# Editing a minibinder against a PIN domain protein

The target was a PIN domain-containing protein from Betaproteobacteria.

Target sequence: MISILLDTSYLITLADPGRAHHETAKRYLREALAQGCPLYLSAVVASEFQVGQPVSDLPLRNFHVLPFNIDHAMTSGNFMRVLSRDTGDDRVAVKDDVKLLAQMVCESITHILTEDSNTLVKYLGRLRDQGQASAQAIVLAEGFDAAWFNGGQKHLLDE

Starting binder sequence: DEELLEKLKIDFQVVMWPMQLPSGNYRGKLPEVEALIERVEAHPDIASNPLMKVKLARLRRKQAELEEQVRRQEEEAARQ

A model of the two together, with the target as the first chain:
Amino acid sequence: MISILLDTSYLITLADPGRAHHETAKRYLREALAQGCPLYLSAVVASEFQVGQPVSDLPLRNFHVLPFNIDHAMTSGNFMRVLSRDTGDDRVAVKDDVKLLAQMVCESITHILTEDSNTLVKYLGRLRDQGQASAQAIVLAEGFDAAWFNGGQKHLLDE
Amino acid sequence: DEELLEKLKIDFQVVMWPMQLPSGNYRGKLPEVEALIERVEAHPDIASNPLMKVKLARLRRKQAELEEQVRRQEEEAARQ
Repeated sequence: MISILLDTSYLITLADPGRAHHETAKRYLREALAQGCPLYLSAVVASEFQVGQPVSDLPLRNFHVLPFNIDHAMTSGNFMRVLSRDTGDDRVAVKDDVKLLAQMVCESITHILTEDSNTLVKYLGRLRDQGQASAQAIVLAEGFDAAWFNGGQKHLLDE
Repeated sequence: DEELLEKLKIDFQVVMWPMQLPSGNYRGKLPEVEALIERVEAHPDIASNPLMKVKLARLRRKQAELEEQVRRQEEEAARQ
């Protein structure tokens, strides 16, 4: 069974019926709830989401709220030291993405749900290439794929 | 059917969240609520379940709230 960290872009997409990948975001939430997959809301994500709308708008009863602790901070700093930020990437966005990646490693969270975050996926890939992470990114823009939940075989979804 | 009831309870959670729509896309949300109401009412044995009656009443209240928000947006646009 997978565990899932919810990125800010995923939550914004879930909250807005006008977003192109809104239906895919709902399908992932529906399946995660049906399977009993742990869903994590990071304090880092919550602070970013709160800028645009209240965190209380989220289905918080379904989430494990994850504080950002000293182990997460140290791991994030270590990742920033070993990753080279591409000059075209936004510094703040990269730092926040790496904080989430550090939390995934520290807490053994297996997957992150994101809409279309090229920087998150890119830097996770670099950490994986270095042997520093084994987590995977589920990208909404790639559509719904039930294989993420059961190795493709445990449940059949009829929607 | 117990399996269908559980699926509808999950769908209720997905449809009722978020509680607010800062995007203002009430017209986009309304079909999601209407579709779930129709699915519940297509199964009278489930619709008559006391817990599902409460959920159905909440869905219809949400529907009415969304319809009012759509009406207000159209009135606002017409004045501009």

All structures and outcomes described here were computed predictions, not measurements.

## The first helix and its neighbors

The first candidate changed the binder's tryptophan 17 to leucine. When this edit was modeled, the complex was greatly destabilized. In the starting design, Trp17 on the first helix lay against target Asp57, Leu58 and Pro59. With leucine, no reliable binding pose emerged, perhaps because the smaller side chain left too much of that surface uncovered in this design. The starting binder remained the incumbent, the best design so far.

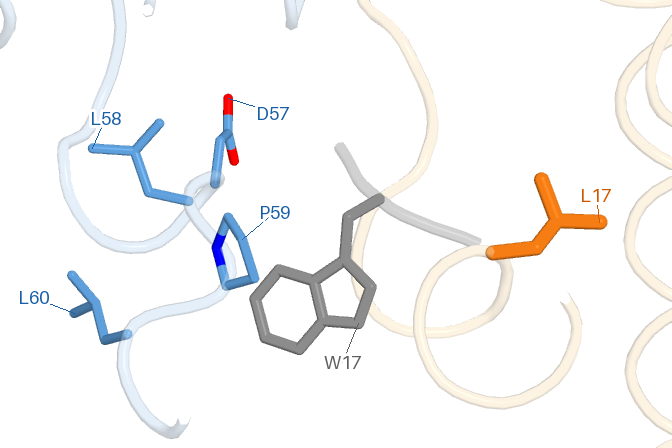
Tryptophan 17 to leucine is overlaid on the earlier pose, with the old side chain gray, the new one orange, and target Asp57, Leu58, Pro59 and Leu60 blue. Throughout, dashed lines are the polar contacts of just the one model drawn; the discussion ignores those that don't recur across predictions.

The next candidate combined aspartate 11 to alanine, proline 18 to glutamine and serine 23 to asparagine. Together they seemed to leave predicted affinity far lower. Binder Asp11 had formed a salt bridge with target Arg30, Pro18 had rested on target Ala15, and Ser23, in the following loop, had grazed target Asp16. The candidate could not be placed with confidence, and no single edit could be blamed.

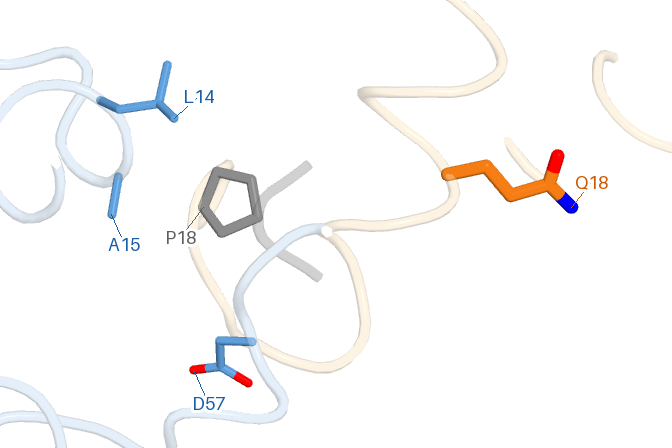
Proline 18 to glutamine is overlaid on the earlier pose near target Leu14, Ala15 and Asp57.

After methionine 19 was changed to leucine, predicted binding was much stronger, and this candidate became the incumbent. Met19, on the first helix, had only brushed target Asp57, and Leu19 made no persistent contact. The pose shifted, however: binder Trp17 left target Leu58 and gained Leu29, Asn62 and Phe63, while binder Ile10 and Val14 lost target Arg30 and Leu29, respectively. The benefit was probably indirect, with the large tryptophan ring settling into a more hydrophobic seat.

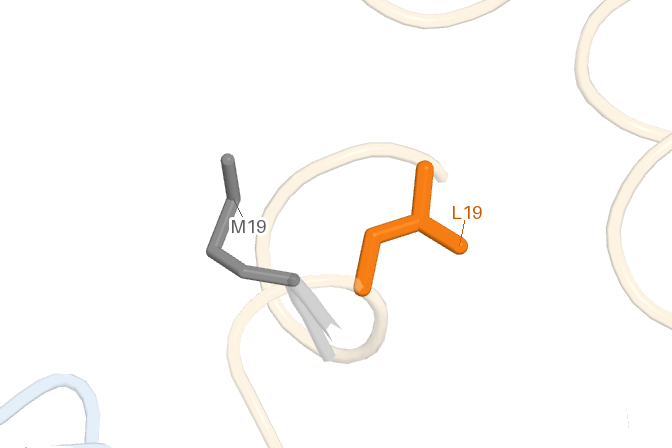
Methionine 19 to leucine is shown with no target residue close enough to draw.

## The second helix and the connecting loop

Changing leucine 36 to phenylalanine was a gain for predicted binding, and it joined Leu19 in the incumbent. Neither side chain at this second-helix position made steady contact with the target, although binder Ile10 regained target Arg30. The larger ring may have adjusted the binder's internal packing, but the contacts did not establish a cause.

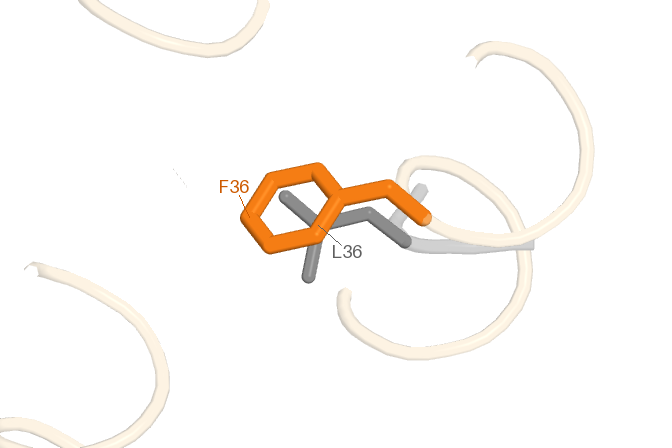
Leucine 36 to phenylalanine is shown with no target residue nearby.

When leucine 21 to valine was modeled, the complex was strongly destabilized. From the loop, Leu21 had reached target Leu14, Ala15 and Pro59, whereas Val21 met Ala15 and Phe49. New contacts from binder Trp17 to target Pro59 and binder Pro22 to target Asp57 did not compensate. Valine, though hydrophobic, was probably too short to fill this nonpolar patch.

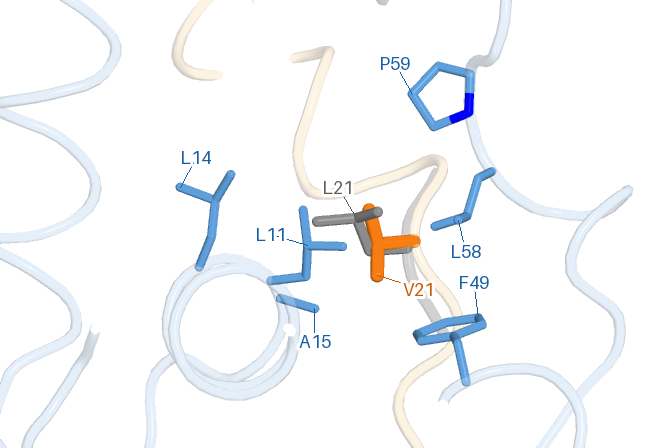
Leucine 21 to valine is shown among target Leu14, Ala15, Phe49 and Pro59.

## Both ends of the first helix

Changing glutamate 6 to arginine seemed to leave predicted affinity about where it was, and the incumbent stayed. Neither residue, early in the first helix, engaged the target, which probably explained the tolerance of a charge reversal. Elsewhere, binder Val14 and Asn25 picked up target Leu29 and Pro17, respectively, while binder Leu21 lost target Pro59.

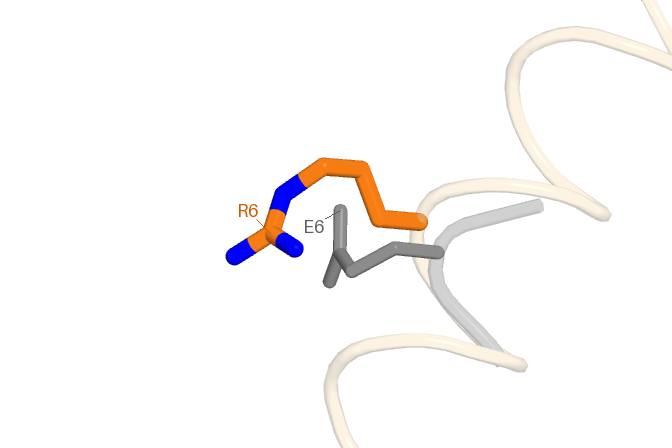
Glutamate 6 to arginine is shown with no target residue in drawing range.

After the joint edits of lysine 7 to isoleucine, valine 14 to glutamate and proline 22 to asparagine, predicted binding was far weaker. Lys7 had lacked a steady partner, but Val14 had leaned on target Lys26 and Arg30, and Pro22 on target Phe49 and Gln53. No credible pose remained. Placing a charge in a packed site or loosening the loop could each have been costly, but the effects were inseparable.

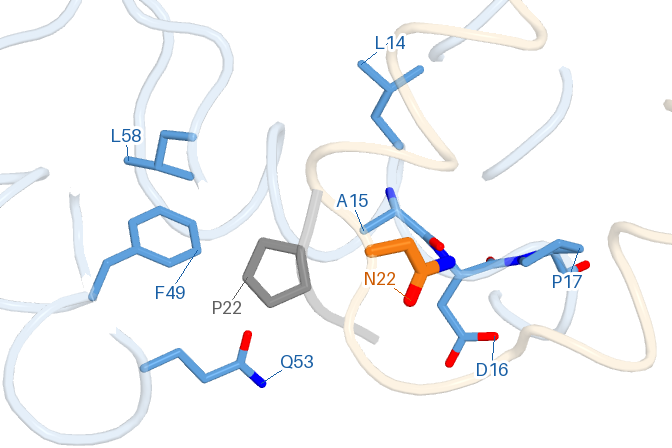
Proline 22 to asparagine is overlaid on the earlier pose near target residues including Phe49 and Gln53.

Changing leucine 19 to proline was a large loss for predicted binding. Unlike Leu19, Pro19 touched target Asp57, but the pose shifted. Binder Trp17 gave up target Leu39, Asn62 and Phe63 and returned to Leu58 and Pro59, while binder Val14 regained target Leu29, much as in the starting design. Proline, lacking a backbone amide hydrogen, may have distorted the end of the helix and undone the earlier repositioning.

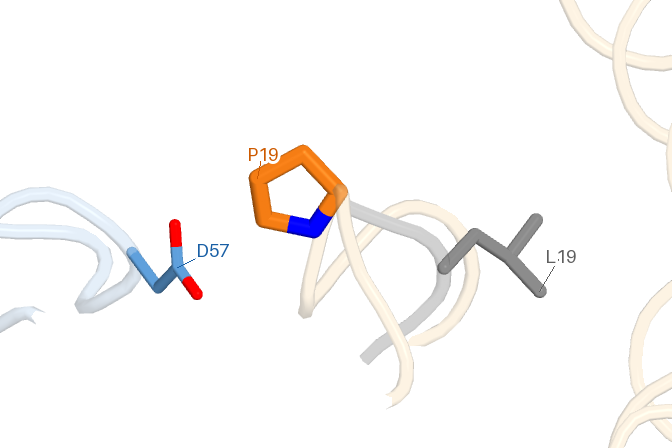
Leucine 19 to proline is shown beside target Asp57, with the old binder overlaid on the new pose.

## The binder's target-facing surface

When glycine 28 to valine was modeled, the complex was severely destabilized. Gly28, on the second helix, had just skimmed target Pro17, and the valine candidate found no dependable pose. So close an approach may have left no room for a branched side chain.

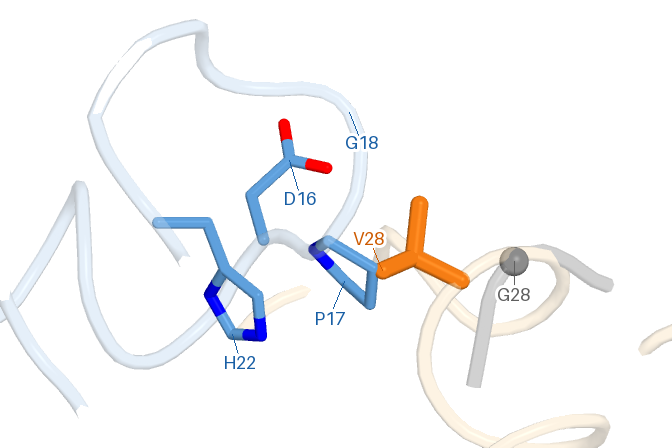
Glycine 28 to valine is overlaid on the earlier pose beside target Asp16, Pro17, Gly18 and His22.

Changing aspartate 11 to glutamate appeared to leave computed affinity about the same, and it was not kept. The longer acid preserved the salt bridge to target Arg30, suggesting that the flexible arginine could accommodate either length. Elsewhere, binder Leu21 slipped off target Pro59.

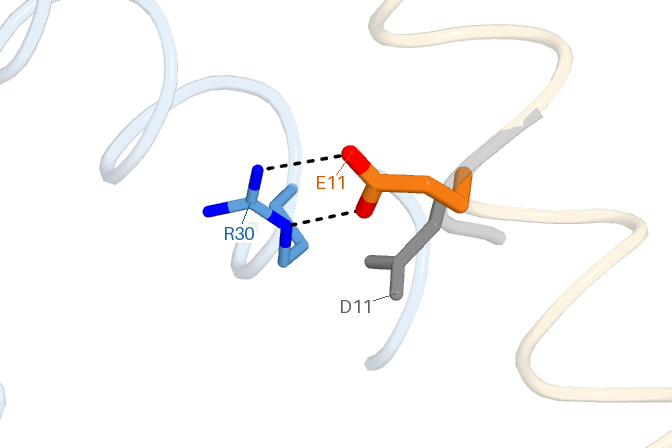
Aspartate 11 to glutamate is shown with target Arg30.

After valine 14 was changed to phenylalanine, predicted binding was much weaker. Val14 had fitted against target Lys26 and Arg30, whose long carbon chains offered nonpolar surface despite their charged tips. With phenylalanine the binder's placement became uncertain, plausibly because the ring was too bulky for the space under the helix.

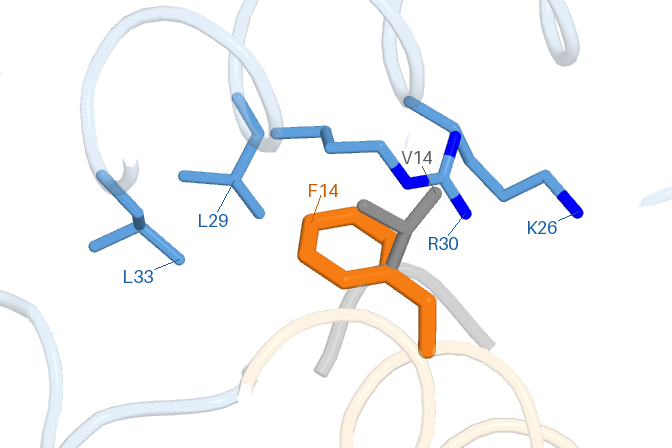
Valine 14 to phenylalanine is shown with target Lys26, Leu29, Arg30 and Leu33.

Changing tryptophan 17 to tyrosine was roughly binding-neutral in the prediction, so tryptophan stayed. Tyr17 retained target Leu29, Asn62 and Phe63 and lost only Leu39. In this pose, a smaller aromatic ring apparently covered enough of the same surface.

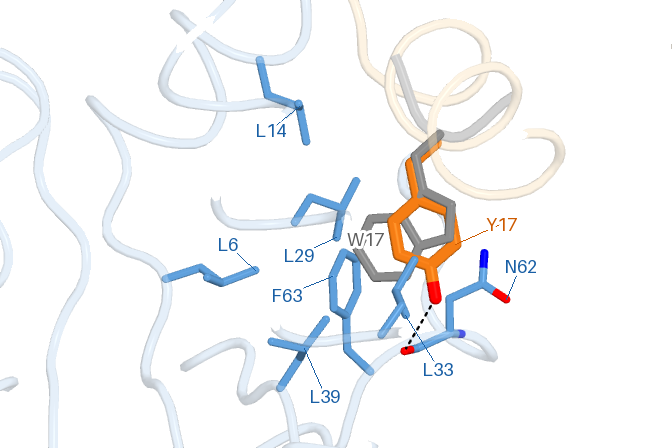
Tryptophan 17 to tyrosine is shown among target Leu29, Leu39, Asn62 and Phe63.

When leucine 21 to lysine was modeled, the complex was greatly destabilized. Leucine's fit against target Leu14, Ala15 and Pro59 gave way to no trustworthy pose. Lysine had the length that valine lacked, but burying its charge among nonpolar groups was probably too costly.

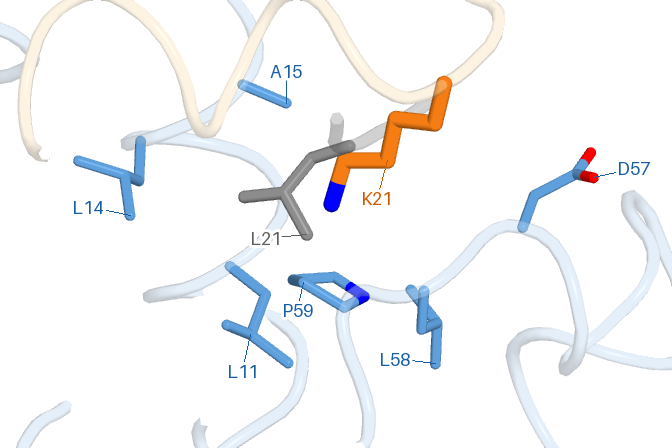
Leucine 21 to lysine is overlaid on the earlier pose near target Leu14, Ala15 and Pro59.

## Around and within the contact patch

Changing lysine 9 to alanine seemed to leave predicted affinity where it was, and the incumbent stood. This first-helix position had no lasting target contact before or after, so trimming it apparently removed nothing the interface used.

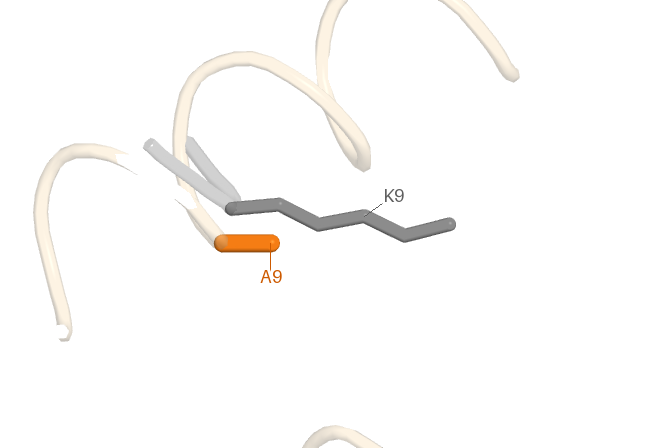
Lysine 9 to alanine is shown with no target residue nearby.

After asparagine 49 was changed to histidine, predicted binding was about the same, and the edit was set aside. The position lay in a later loop of the binder, where neither side chain held on to the target.

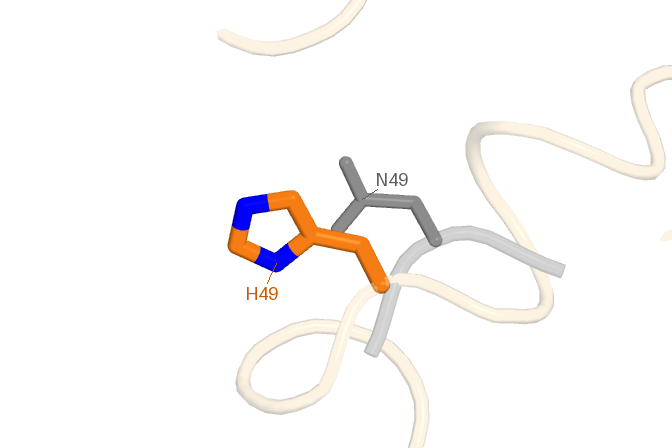
Asparagine 49 to histidine is shown with no target residue close enough to draw.

Changing aspartate 11 to serine was essentially neutral for computed binding and was not adopted. A hydrogen bond replaced the salt bridge to target Arg30, and binder Ile10 lost its contact with that arginine. A negative charge at position 11 therefore seemed dispensable, at least while a polar interaction remained.

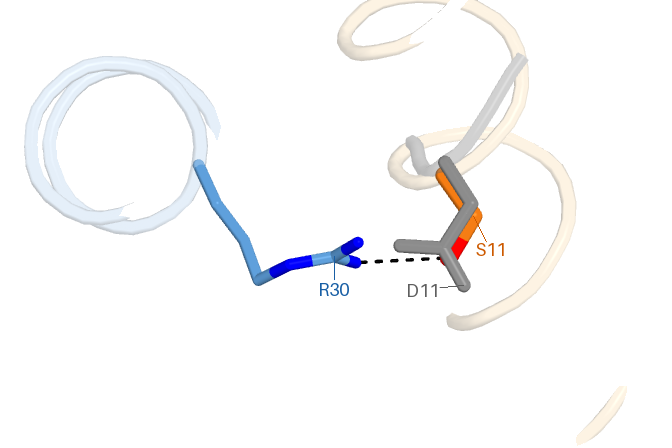
Aspartate 11 to serine is shown with target Arg30.

When glutamate 32 to glycine was modeled, the complex was largely unaffected, and the incumbent was retained. From the second helix, Glu32 had lain against target Lys26 and formed a salt bridge with it; glycine did neither. The pairing may have been worth little because water competed for both charges.

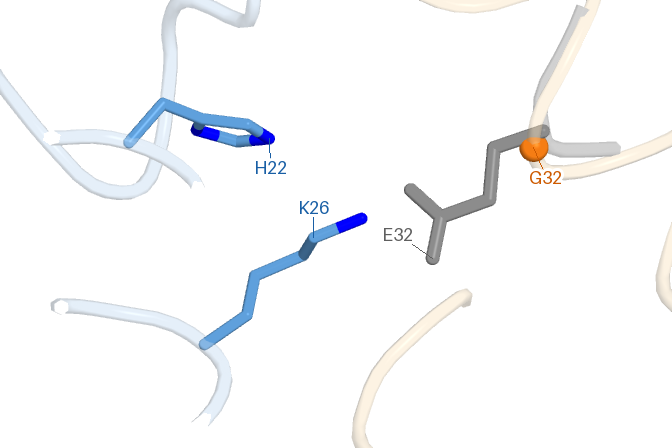
Glutamate 32 to glycine is shown with target His22 and Lys26.

Changing lysine 7 to alanine appeared to leave predicted affinity about level, and it was not carried forward. Neither residue had a steady target partner, and binder Leu21 again lost target Pro59 without evident cost.

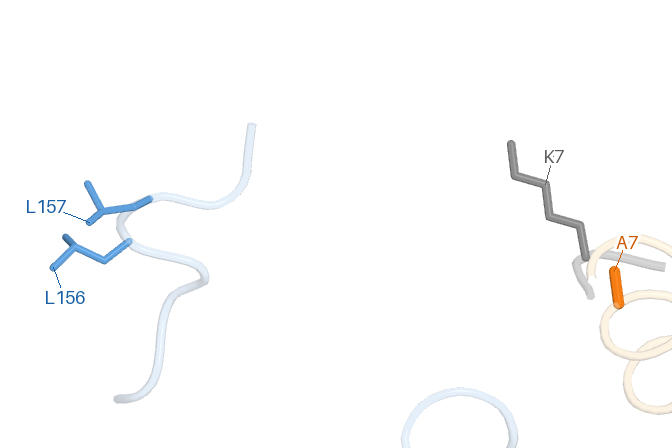
Lysine 7 to alanine is shown with target Leu156 and Leu157.

After the joint edits of glutamate 6 to arginine, tryptophan 17 to isoleucine and leucine 21 to phenylalanine, predicted binding was stronger, and this candidate became the incumbent. Arg6 made no steady contact. Ile17 kept target Leu29 and Asn62 but released Leu39 and Phe63. Phe21 left target Leu14 and Ala15, kept Pro59, and added Leu11, Phe49, Leu58 and Phe63. Binder Gln13 also gained a hydrogen bond to target Asn62, and binder Pro18 met target Leu29, while binder Ile10 lost target Arg30.

The smaller residue at 17 may have made room for the ring at 21, which took over the contact with target Phe63. That could explain why isoleucine was tolerated here when leucine had failed in the starting design, although the pose also differed. Arg6 had been neutral alone, but the other two edits were never isolated, so the gain belonged to the combination.

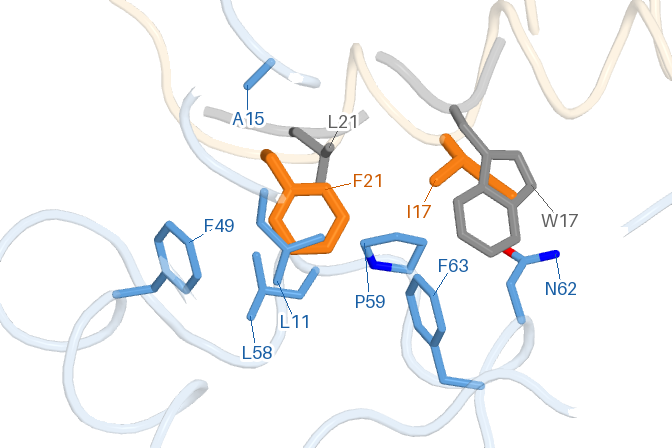
Leucine 21 to phenylalanine and tryptophan 17 to isoleucine are shown with target Leu11, Phe49, Leu58, Pro59, Asn62 and Phe63.

## The whole interface

That candidate was the best overall. It carried Arg6, Ile17, Leu19, Phe21 and Phe36, had a confidently modeled interface, and was predicted to bind far better than the starting design.

Final binder sequence: DEELLRKLKIDFQVVMIPLQFPSGNYRGKLPEVEAFIERVEAHPDIASNPLMKVKLARLRRKQAELEEQVRRQEEEAARQ

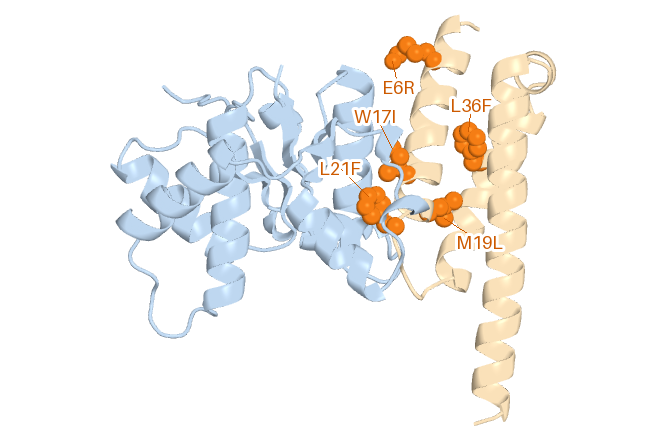
The final complex is shown with the target pale blue, the binder pale orange, and side chains that differ from the start as orange spheres.

The predictions favored a binder that covered the target's hydrophobic surface around Leu29, Phe49, Leu58, Pro59 and Phe63, chiefly from binder positions 17 and 21. Position 21 needed a sizable nonpolar side chain: leucine alongside tryptophan or tyrosine at 17 or, in the best design, phenylalanine alongside isoleucine. Binder Leu19 and Phe36 helped without steady target contacts, probably by positioning the rest of the binder. Compact Val14 suited the surface of target Lys26 and Arg30, and Gly28 suited the approach to target Pro17. The salt bridges from binder positions 11 and 32 could each be given up with little effect.

The predictions argued against valine or lysine at 21, extra bulk at 14 or 28, proline at 19, and leucine at 17 in the starting context. Binder Pro18 and Pro22 seemed prudent to keep, although they were only replaced alongside other edits. Overall, well-fitted nonpolar packing was favored over attention to surface charge.